Replacements in a nanobody designed against the GlcA/glcB genes antiterminator

The target was the PRD domain of the GlcA/glcB genes antiterminator from Staphylococcus carnosus.

Target sequence: EVRLTNEIINKSILIMEHDLKYKIDTNSIQYQRFIRHIQFLIRRLQKGEIIQVNDEFGNMLKAHYPLCYNIAVKIIKMMQQHLDVEVYEAELIYLTLHINHFTQQNEKN

Starting nanobody binder, numbered sequentially along the chain: QLQLVESGGGLVQAGGSMRLSCAASRNIEDYIVGWHRQAPGKQRELVAKILGPFAIYADSVKGRFTISRDNTKNTVYLQMNSLKVEDTAVYYCAALEIPTQPRYWGQGTQVTVSS

Predicted starting complex, target first:
Amino acid sequence: EVRLTNEIINKSILIMEHDLKYKIDTNSIQYQRFIRHIQFLIRRLQKGEIIQVNDEFGNMLKAHYPLCYNIAVKIIKMMQQHLDVEVYEAELIYLTLHINHFTQQNEKN
Amino acid sequence: QLQLVESGGGLVQAGGSMRLSCAASRNIEDYIVGWHRQAPGKQRELVAKILGPFAIYADSVKGRFTISRDNTKNTVYLQMNSLKVEDTAVYYCAALEIPTQPRYWGQGTQVTVSS
Repeated sequence: EVRLTNEIINKSILIMEHDLKYKIDTNSIQYQRFIRHIQFLIRRLQKGEIIQVNDEFGNMLKAHYPLCYNIAVKIIKMMQQHLDVEVYEAELIYLTLHINHFTQQNEKN
Repeated sequence: QLQLVESGGGLVQAGGSMRLSCAASRNIEDYIVGWHRQAPGKQRELVAKILGPFAIYADSVKGRFTISRDNTKNTVYLQMNSLKVEDTAVYYCAALEIPTQPRYWGQGTQVTVSS
């Protein structure tokens, strides 16, 4: 439902702002892409769709962006509680990448 | 839909270098983009793929080829150095949008390495 989706989005932003130590610009394209990703992720989880992508990139993301990966884990655990579903590692990988887009805009790429 | 256009192929002598480009019709930051190649009489094989800042290569091209991207131009590149005759093939750009998973292919560009 729309309220549940909005609650998940709001909690995700709070988790990100707390761990990244900065306020997210809700007018940025990175925010729009993140919100769209979360909306599609919720729809996949509610439909019971499982993404099983072989994931050589997962180890690279964990090794190079541990903060972003840990944020993604926190968001996924929060989603699992709200939606009463299991979420698989492929979703962590893509969420980590989206979170990293925020840090790239504010870090010294 | 997503369109991919390859360019940069041609004839090169062994030991030479060449850069292929794959221009996408829209933003591809959320795609796994890769280069595949098909030599005459052989199956199409993965050469390299990129997601965000990370790249993965086939063993046969490690150390010689570099995949990269320019997100401002929606373009992925394959820099091919120390080319060998066995690198001769049609090279295809492919993009996979996860999680929806349609795979899009370009039309291919011929690379010919002469001895």

All structures and effects on binding reported here came from computation, not from experiment.

In step 1, given I32L+I56L+P99D in the starting binder, predicted binding was greatly improved. Binder P99 had rested against target R44 and I51, whereas D99 formed a salt bridge with target R36, hydrogen bonds to H37 and H98, and a backbone hydrogen bond to R44. Binder L32 still touched target F57, and L56 added target N54. A carboxylate plausibly suited this cluster of arginines and histidines, although its contribution was not isolated. This design became the reference for subsequent replacements.

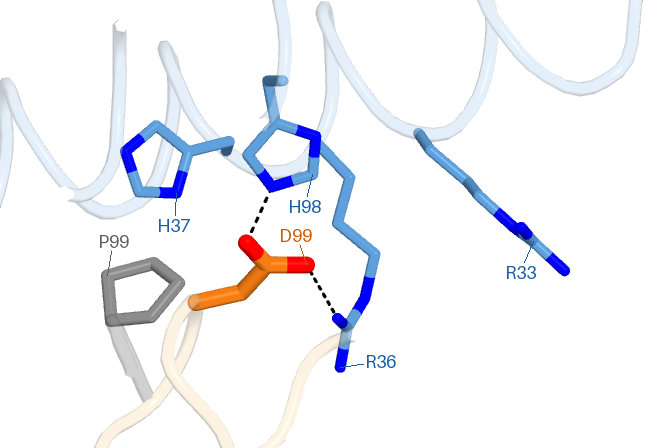
P99D near target R33, R36, H37 and H98, with the old binder laid onto the new pose (old side chain gray, new orange, target residues blue). These views use one predicted model apiece and draw its polar contacts as dashes; some don't hold up in repeat predictions, and the text doesn't count them.

In step 2, as a result of P53E+I98P, predicted affinity was neither clearly gained nor lost. Binder E53 made a hydrogen bond to target Y65, which proline had only grazed, and P98 retained the contact with target Y94. Binder D99 lost its hydrogen bond to target H98, possibly offsetting the new one. The reference was unchanged.

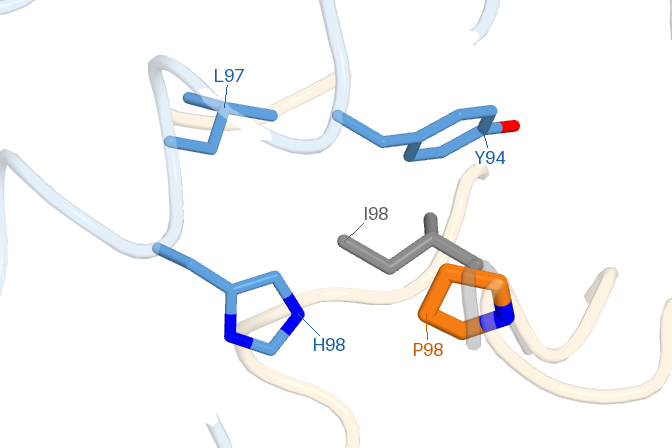
I98P beside target Y94, L97 and H98.

When the binder took on G52A+P53E+I98P+P102E in step 3, the result was an improvement in modelled binding. Binder E53 both bonded to and lay against target Y65, and P98 stayed on target Y94. Only G52A and P102E distinguished this design from that of step 2, yet A52 merely brushed target L97 and position 102 had no stable contact, so direct contacts did little to explain their joint benefit. All four replacements entered the reference.

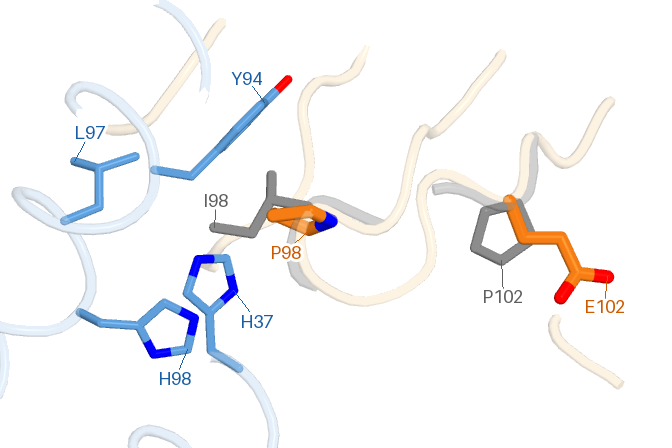
I98P+P102E with target H37, Y94, L97 and H98.

Given L32I+L56I+L96K+P98H in step 4, binding was expected to diminish. Binder H98 added a contact with target I51 and a hydrogen bond to E91. However, binder I56 no longer reached target N54, K96 found no steady partner, and D99 lost its salt bridge to target R36. These losses may have outweighed the gains, and the reference was retained.

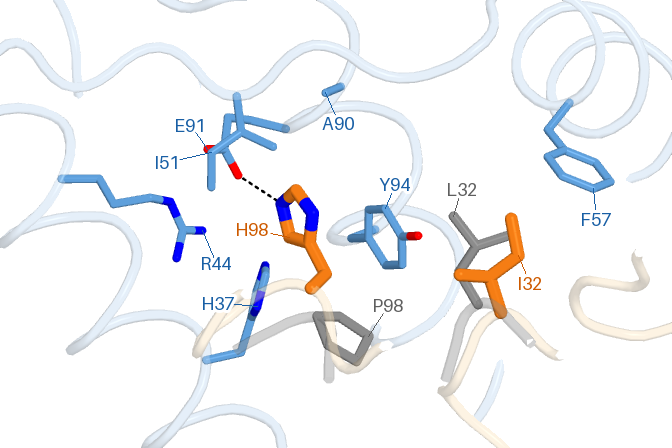
P98H+L32I with target I51, F57, E91 and Y94.

As a result of E53P+P98L in step 5, some predicted affinity was lost. Binder L98 touched target Y94 as proline had. Binder P53 remained against target Y65 but lacked a side-chain acceptor for the phenolic hydroxyl, a plausible source of the decline. Neither replacement was kept.

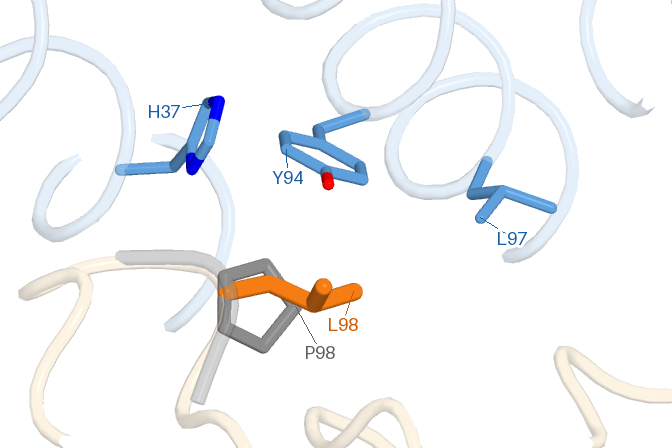
P98L beside target H37, Y94 and L97.

When the binder took on L32I+L56K+P98W+D99P in step 6, the result was a large loss of computed binding. Binder K56 paired with target E56, W98 spread across target I51, V53, A90, E91 and Y94, and I32 shifted from target F57 to Y94. Binder P99 kept the backbone bond to target R44 but gave up the polar links to R36, H37 and H98. The added contacts apparently could not substitute for that network, and the variant was discarded.

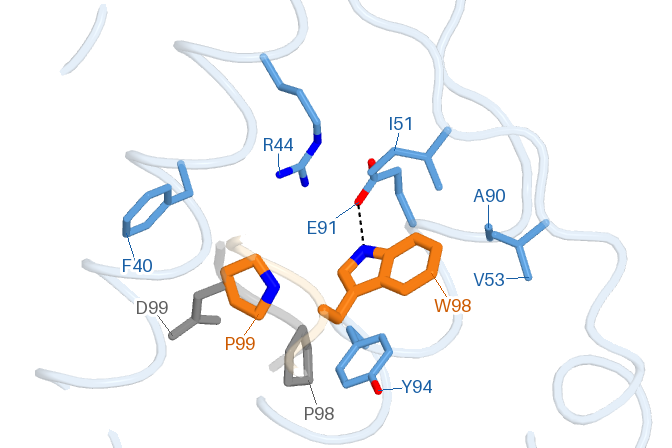
D99P+P98W among target F40, R44, I51, E91 and Y94.

Given E97D+P98Y in step 7, expected binding was essentially unaltered. Binder Y98 reached beyond target Y94 to L97 and H98, while both the shorter D97 and D99 were left without salt bridges to target R36. Broader packing may have balanced weaker charge pairing. The reference stood.

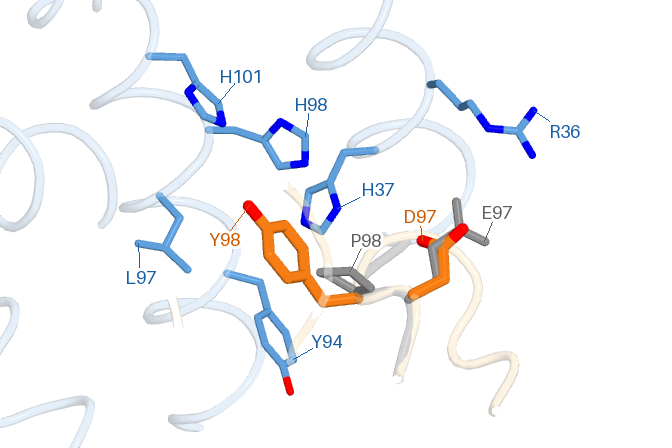
P98Y+E97D with target R36, Y94, L97 and H98.

As a result of L32I+E53P in step 8, predicted affinity fell sharply. Binder position 32 moved from target F57 to Y94, and P53 gave up the hydrogen bond to target Y65. The drop exceeded that of step 5, which shared E53P, suggesting that beta-branched isoleucine fitted position 32 less well than leucine. Both reversions were dropped.

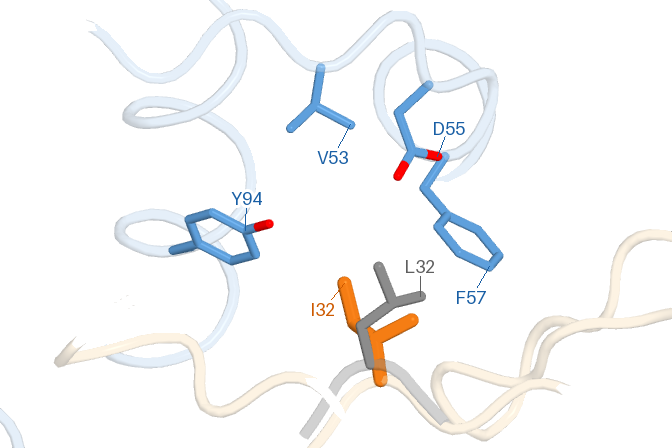
L32I near target V53, D55, F57 and Y94.

When the binder took on I50M+L51Y+Q101M in step 9, the result was a severe loss of modelled binding. In the reference, binder I50 had grazed target F57, L51 had nestled among target F57, Y94 and L97, and Q101 had touched target R44 and I51. The variant could not be placed reliably on the target, so crowding by the larger, more polar tyrosine remained a conjecture. The reference was kept.

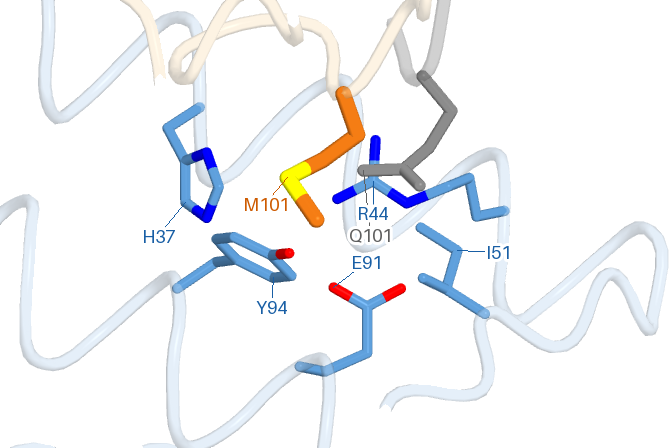
Q101M with target R44, I51 and Y94.

Given E29Y+E53V in step 10, weaker binding was expected. Binder Y29 stayed against target H101 and gained a hydrogen bond to Q104, but V53 lost hold of target Y65. This was consistent with a preference for glutamate at position 53, and the pair was not adopted.

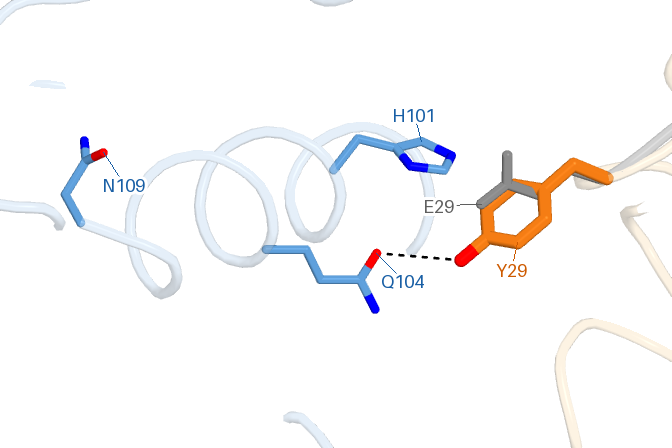
E29Y beside target H101, Q104 and N109.

As a result of E53V+L56N in step 11, computed affinity declined. Binder V53 only skimmed target Y65, and N56 kept target E56 and F57 but lost N54. Either the missing hydrogen bond or a polar amide beside the target's F57 ring could have been responsible. The reference was unchanged.

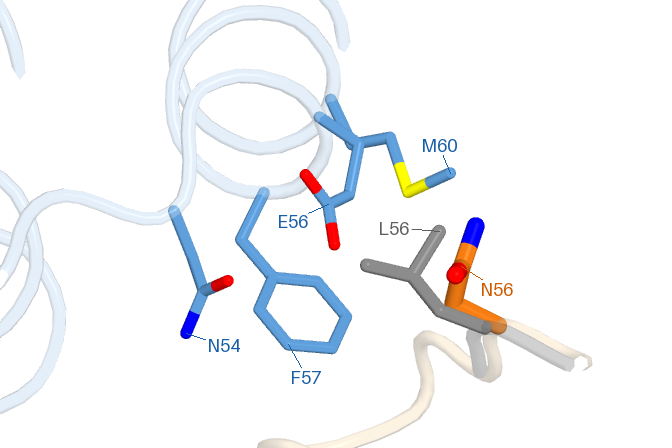
L56N with target N54, E56, F57 and M60.

When the binder took on E29H+K49S+F54V+Q101L in step 12, the result was a large loss of predicted binding. Binder F54 had lain among target F57, M60, L61, H64 and Y65, while K49 had bonded to target N54 and leaned on F57. Shortening both probably removed useful packing, but the modelled complex was too uncertain to assign new contacts to any replacement. None was carried forward.

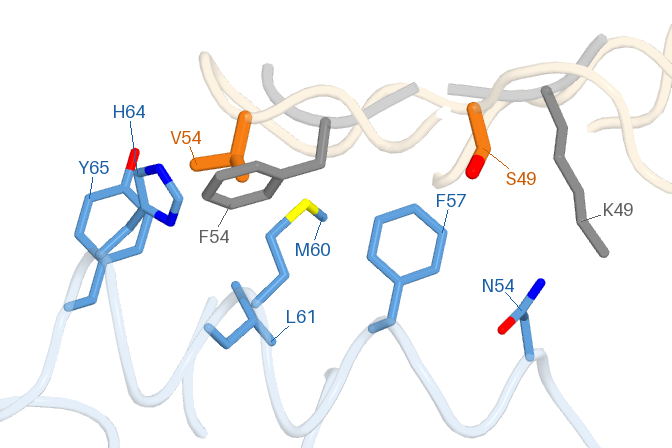
F54V+K49S with target N54, F57, M60, L61, H64 and Y65.

Given F54Y+L56M in step 13, expected binding was greatly diminished. Binder Y54 formed a hydrogen bond to target H64 but lost L61 and Y65, whereas M56 kept the partners of leucine and added target M60. The hydroxyl may have displaced the ring from its largely nonpolar site. The variant was set aside.

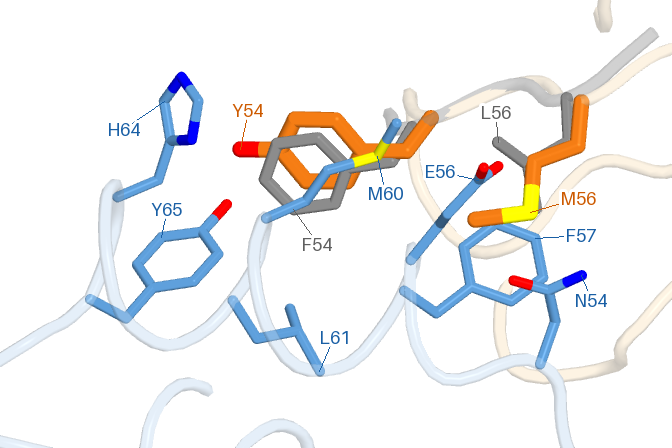
F54Y+L56M among target E56, F57, M60, L61, H64 and Y65.

As a result of E29W+L51F+F54W in step 14, much predicted affinity was lost. Binder W29 added target Q30, L97 and H98, F51 added target L61, and W54 retained all the neighbors of phenylalanine. Binder D30 exchanged target H101 for R33 and H98, and K49 lost its bond to target N54. The contacts did not readily explain so large a decline, although the extra bulk may have strained the fit. The reference stood.

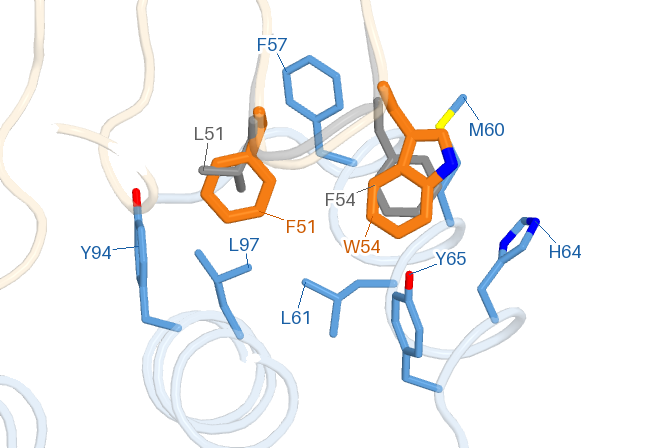
F54W+L51F with target F57, L61, Y65, Y94 and L97.

When the binder took on E53Q+E97D+P98L+E102Q in step 15, the result was a loss of computed binding. Binder D97 preserved the salt bridge to target R36 this time, L98 stayed on target Y94, and position 102 still had no partner. Binder Q53 only brushed target H64 and Y65, suggesting that a neutral amide was a poor substitute for the carboxylate. These replacements were not retained.

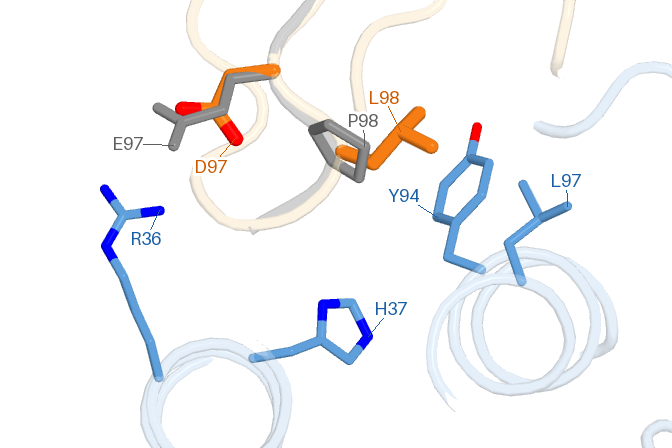
P98L+E97D beside target R36, H37, Y94 and L97.

Given L32V+L56I+E97D in step 16, binding was predicted to weaken. Binder V32 left target F57 for Y94, I56 lost target N54, and D97 fell out of contact with target R36. Each conservative replacement thus removed an interaction, perhaps through reduced reach or altered branching. The reference was kept.

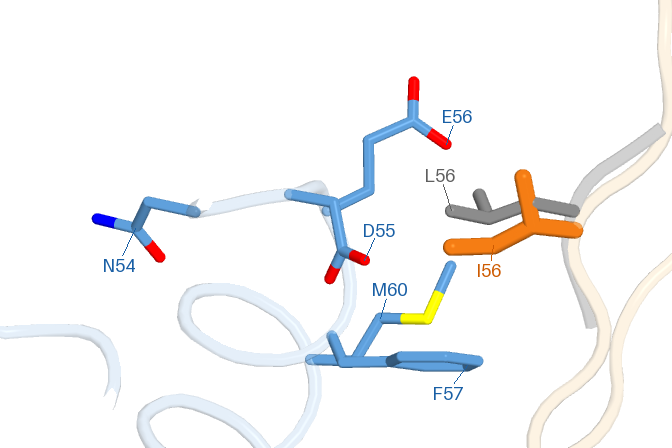
L56I with target N54, E56, F57 and M60.

As a result of D30I+F54V+L56Y+P98Q in step 17, modelled affinity dropped steeply. Binder V54 touched only target F57 and M60, Y56 lost target F57, and I30 could not maintain the hydrogen bond to target H101. Binder Q98 remained on target Y94. An underfilled site at position 54 was a likely contributor, as in step 12, and the variant was discarded.

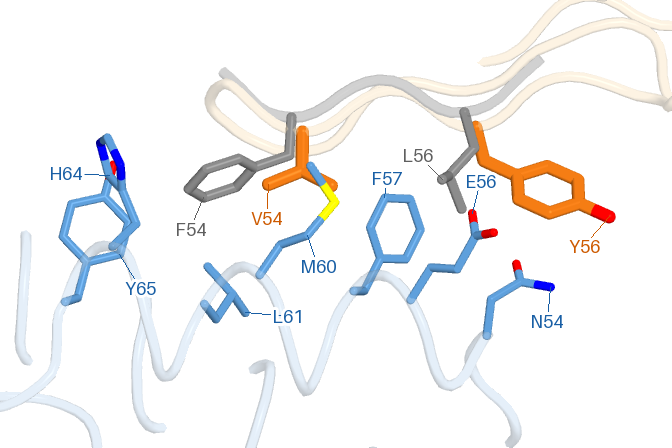
F54V+L56Y among target N54, F57, M60, L61 and Y65.

When the binder took on L56F+E97Q+P98I+T100Y in step 18, the result was a large loss of predicted binding. Binder F56 lost target N54, and neutral Q97 gave up the salt bridge to target R36. Binder I98 stayed on target Y94, while Y100 touched target R36 as well as F40. Binder E29 and D30 also lost packing against target H101, suggesting a wider disturbance. The reference was unchanged.

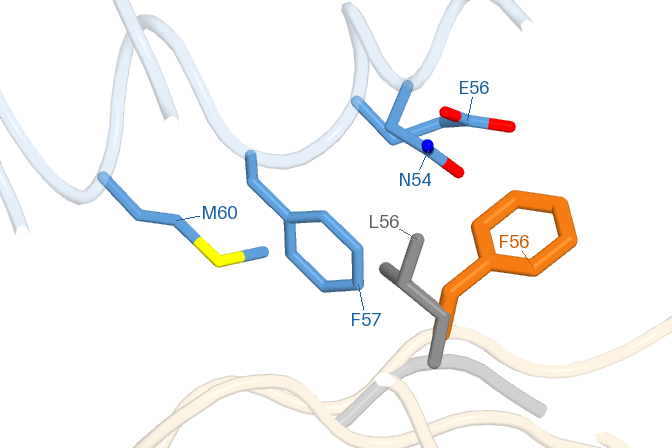
L56F beside target N54, E56, F57 and M60.

Given Y31D+L96R in step 19, binding was expected to improve. Binder L96 had only grazed target Y94, whereas R96 formed hydrogen bonds to that residue and to the backbone of target Q52. The long reach and multiple donors of arginine may explain why it engaged where lysine had not in step 4. Binder position 31 had no stable contact before or after, although a contribution could not be excluded. Binder E97 lost its salt bridge to target R36. Both replacements entered the reference.

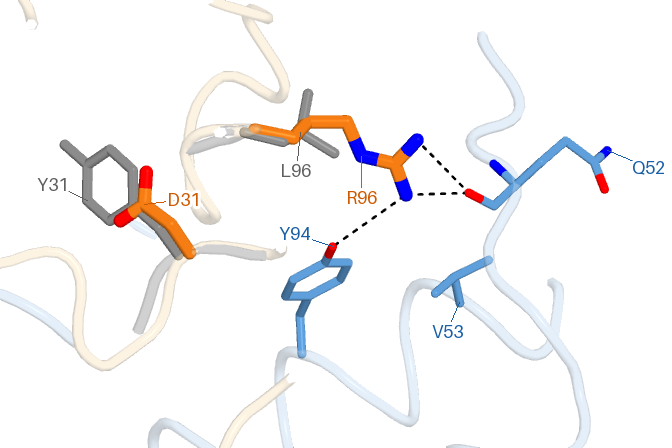
L96R+Y31D with target Q52, V53 and Y94.

The best design overall carried Y31D+I32L+G52A+P53E+I56L+L96R+I98P+P99D+P102E and was predicted to bind far better than the starting nanobody, with a confidently modelled interface.

Final sequence: QLQLVESGGGLVQAGGSMRLSCAASRNIEDDLVGWHRQAPGKQRELVAKILAEFALYADSVKGRFTISRDNTKNTVYLQMNSLKVEDTAVYYCAAREPDTQERYWGQGTQVTVSS

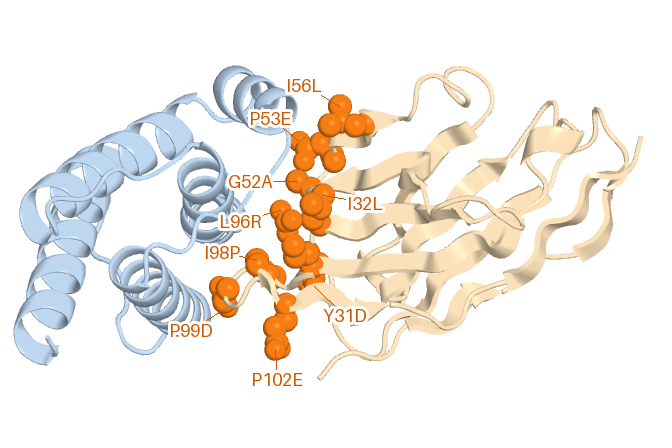
The whole final complex, with the target pale blue, the binder pale orange and side chains that differ from the start as orange spheres.

Taken together, the predictions favored closely fitted hydrophobic side chains around target F57: leucines at binder positions 32, 51 and 56, and a phenylalanine at 54 that also reached target M60, L61, H64 and Y65. They also favored specific polar partners, notably binder D99 among target R36, H37, R44 and H98, binder E53 at target Y65, and binder R96 at target Q52 and Y94. Binder D30 and K49 supplied further hydrogen bonds to target H101 and N54, respectively. Binder position 98 reached target Y94 with varied side chains, and the salt bridge from binder E97 appeared dispensable. Because replacements always came in groups, each positional preference was an inference. With that caveat, the predictions argued against beta-branched residues at binder positions 32 and 56, aromatic rings at 51, smaller, larger or more polar residues at 54, and removal of the carboxylates at 53 and 99.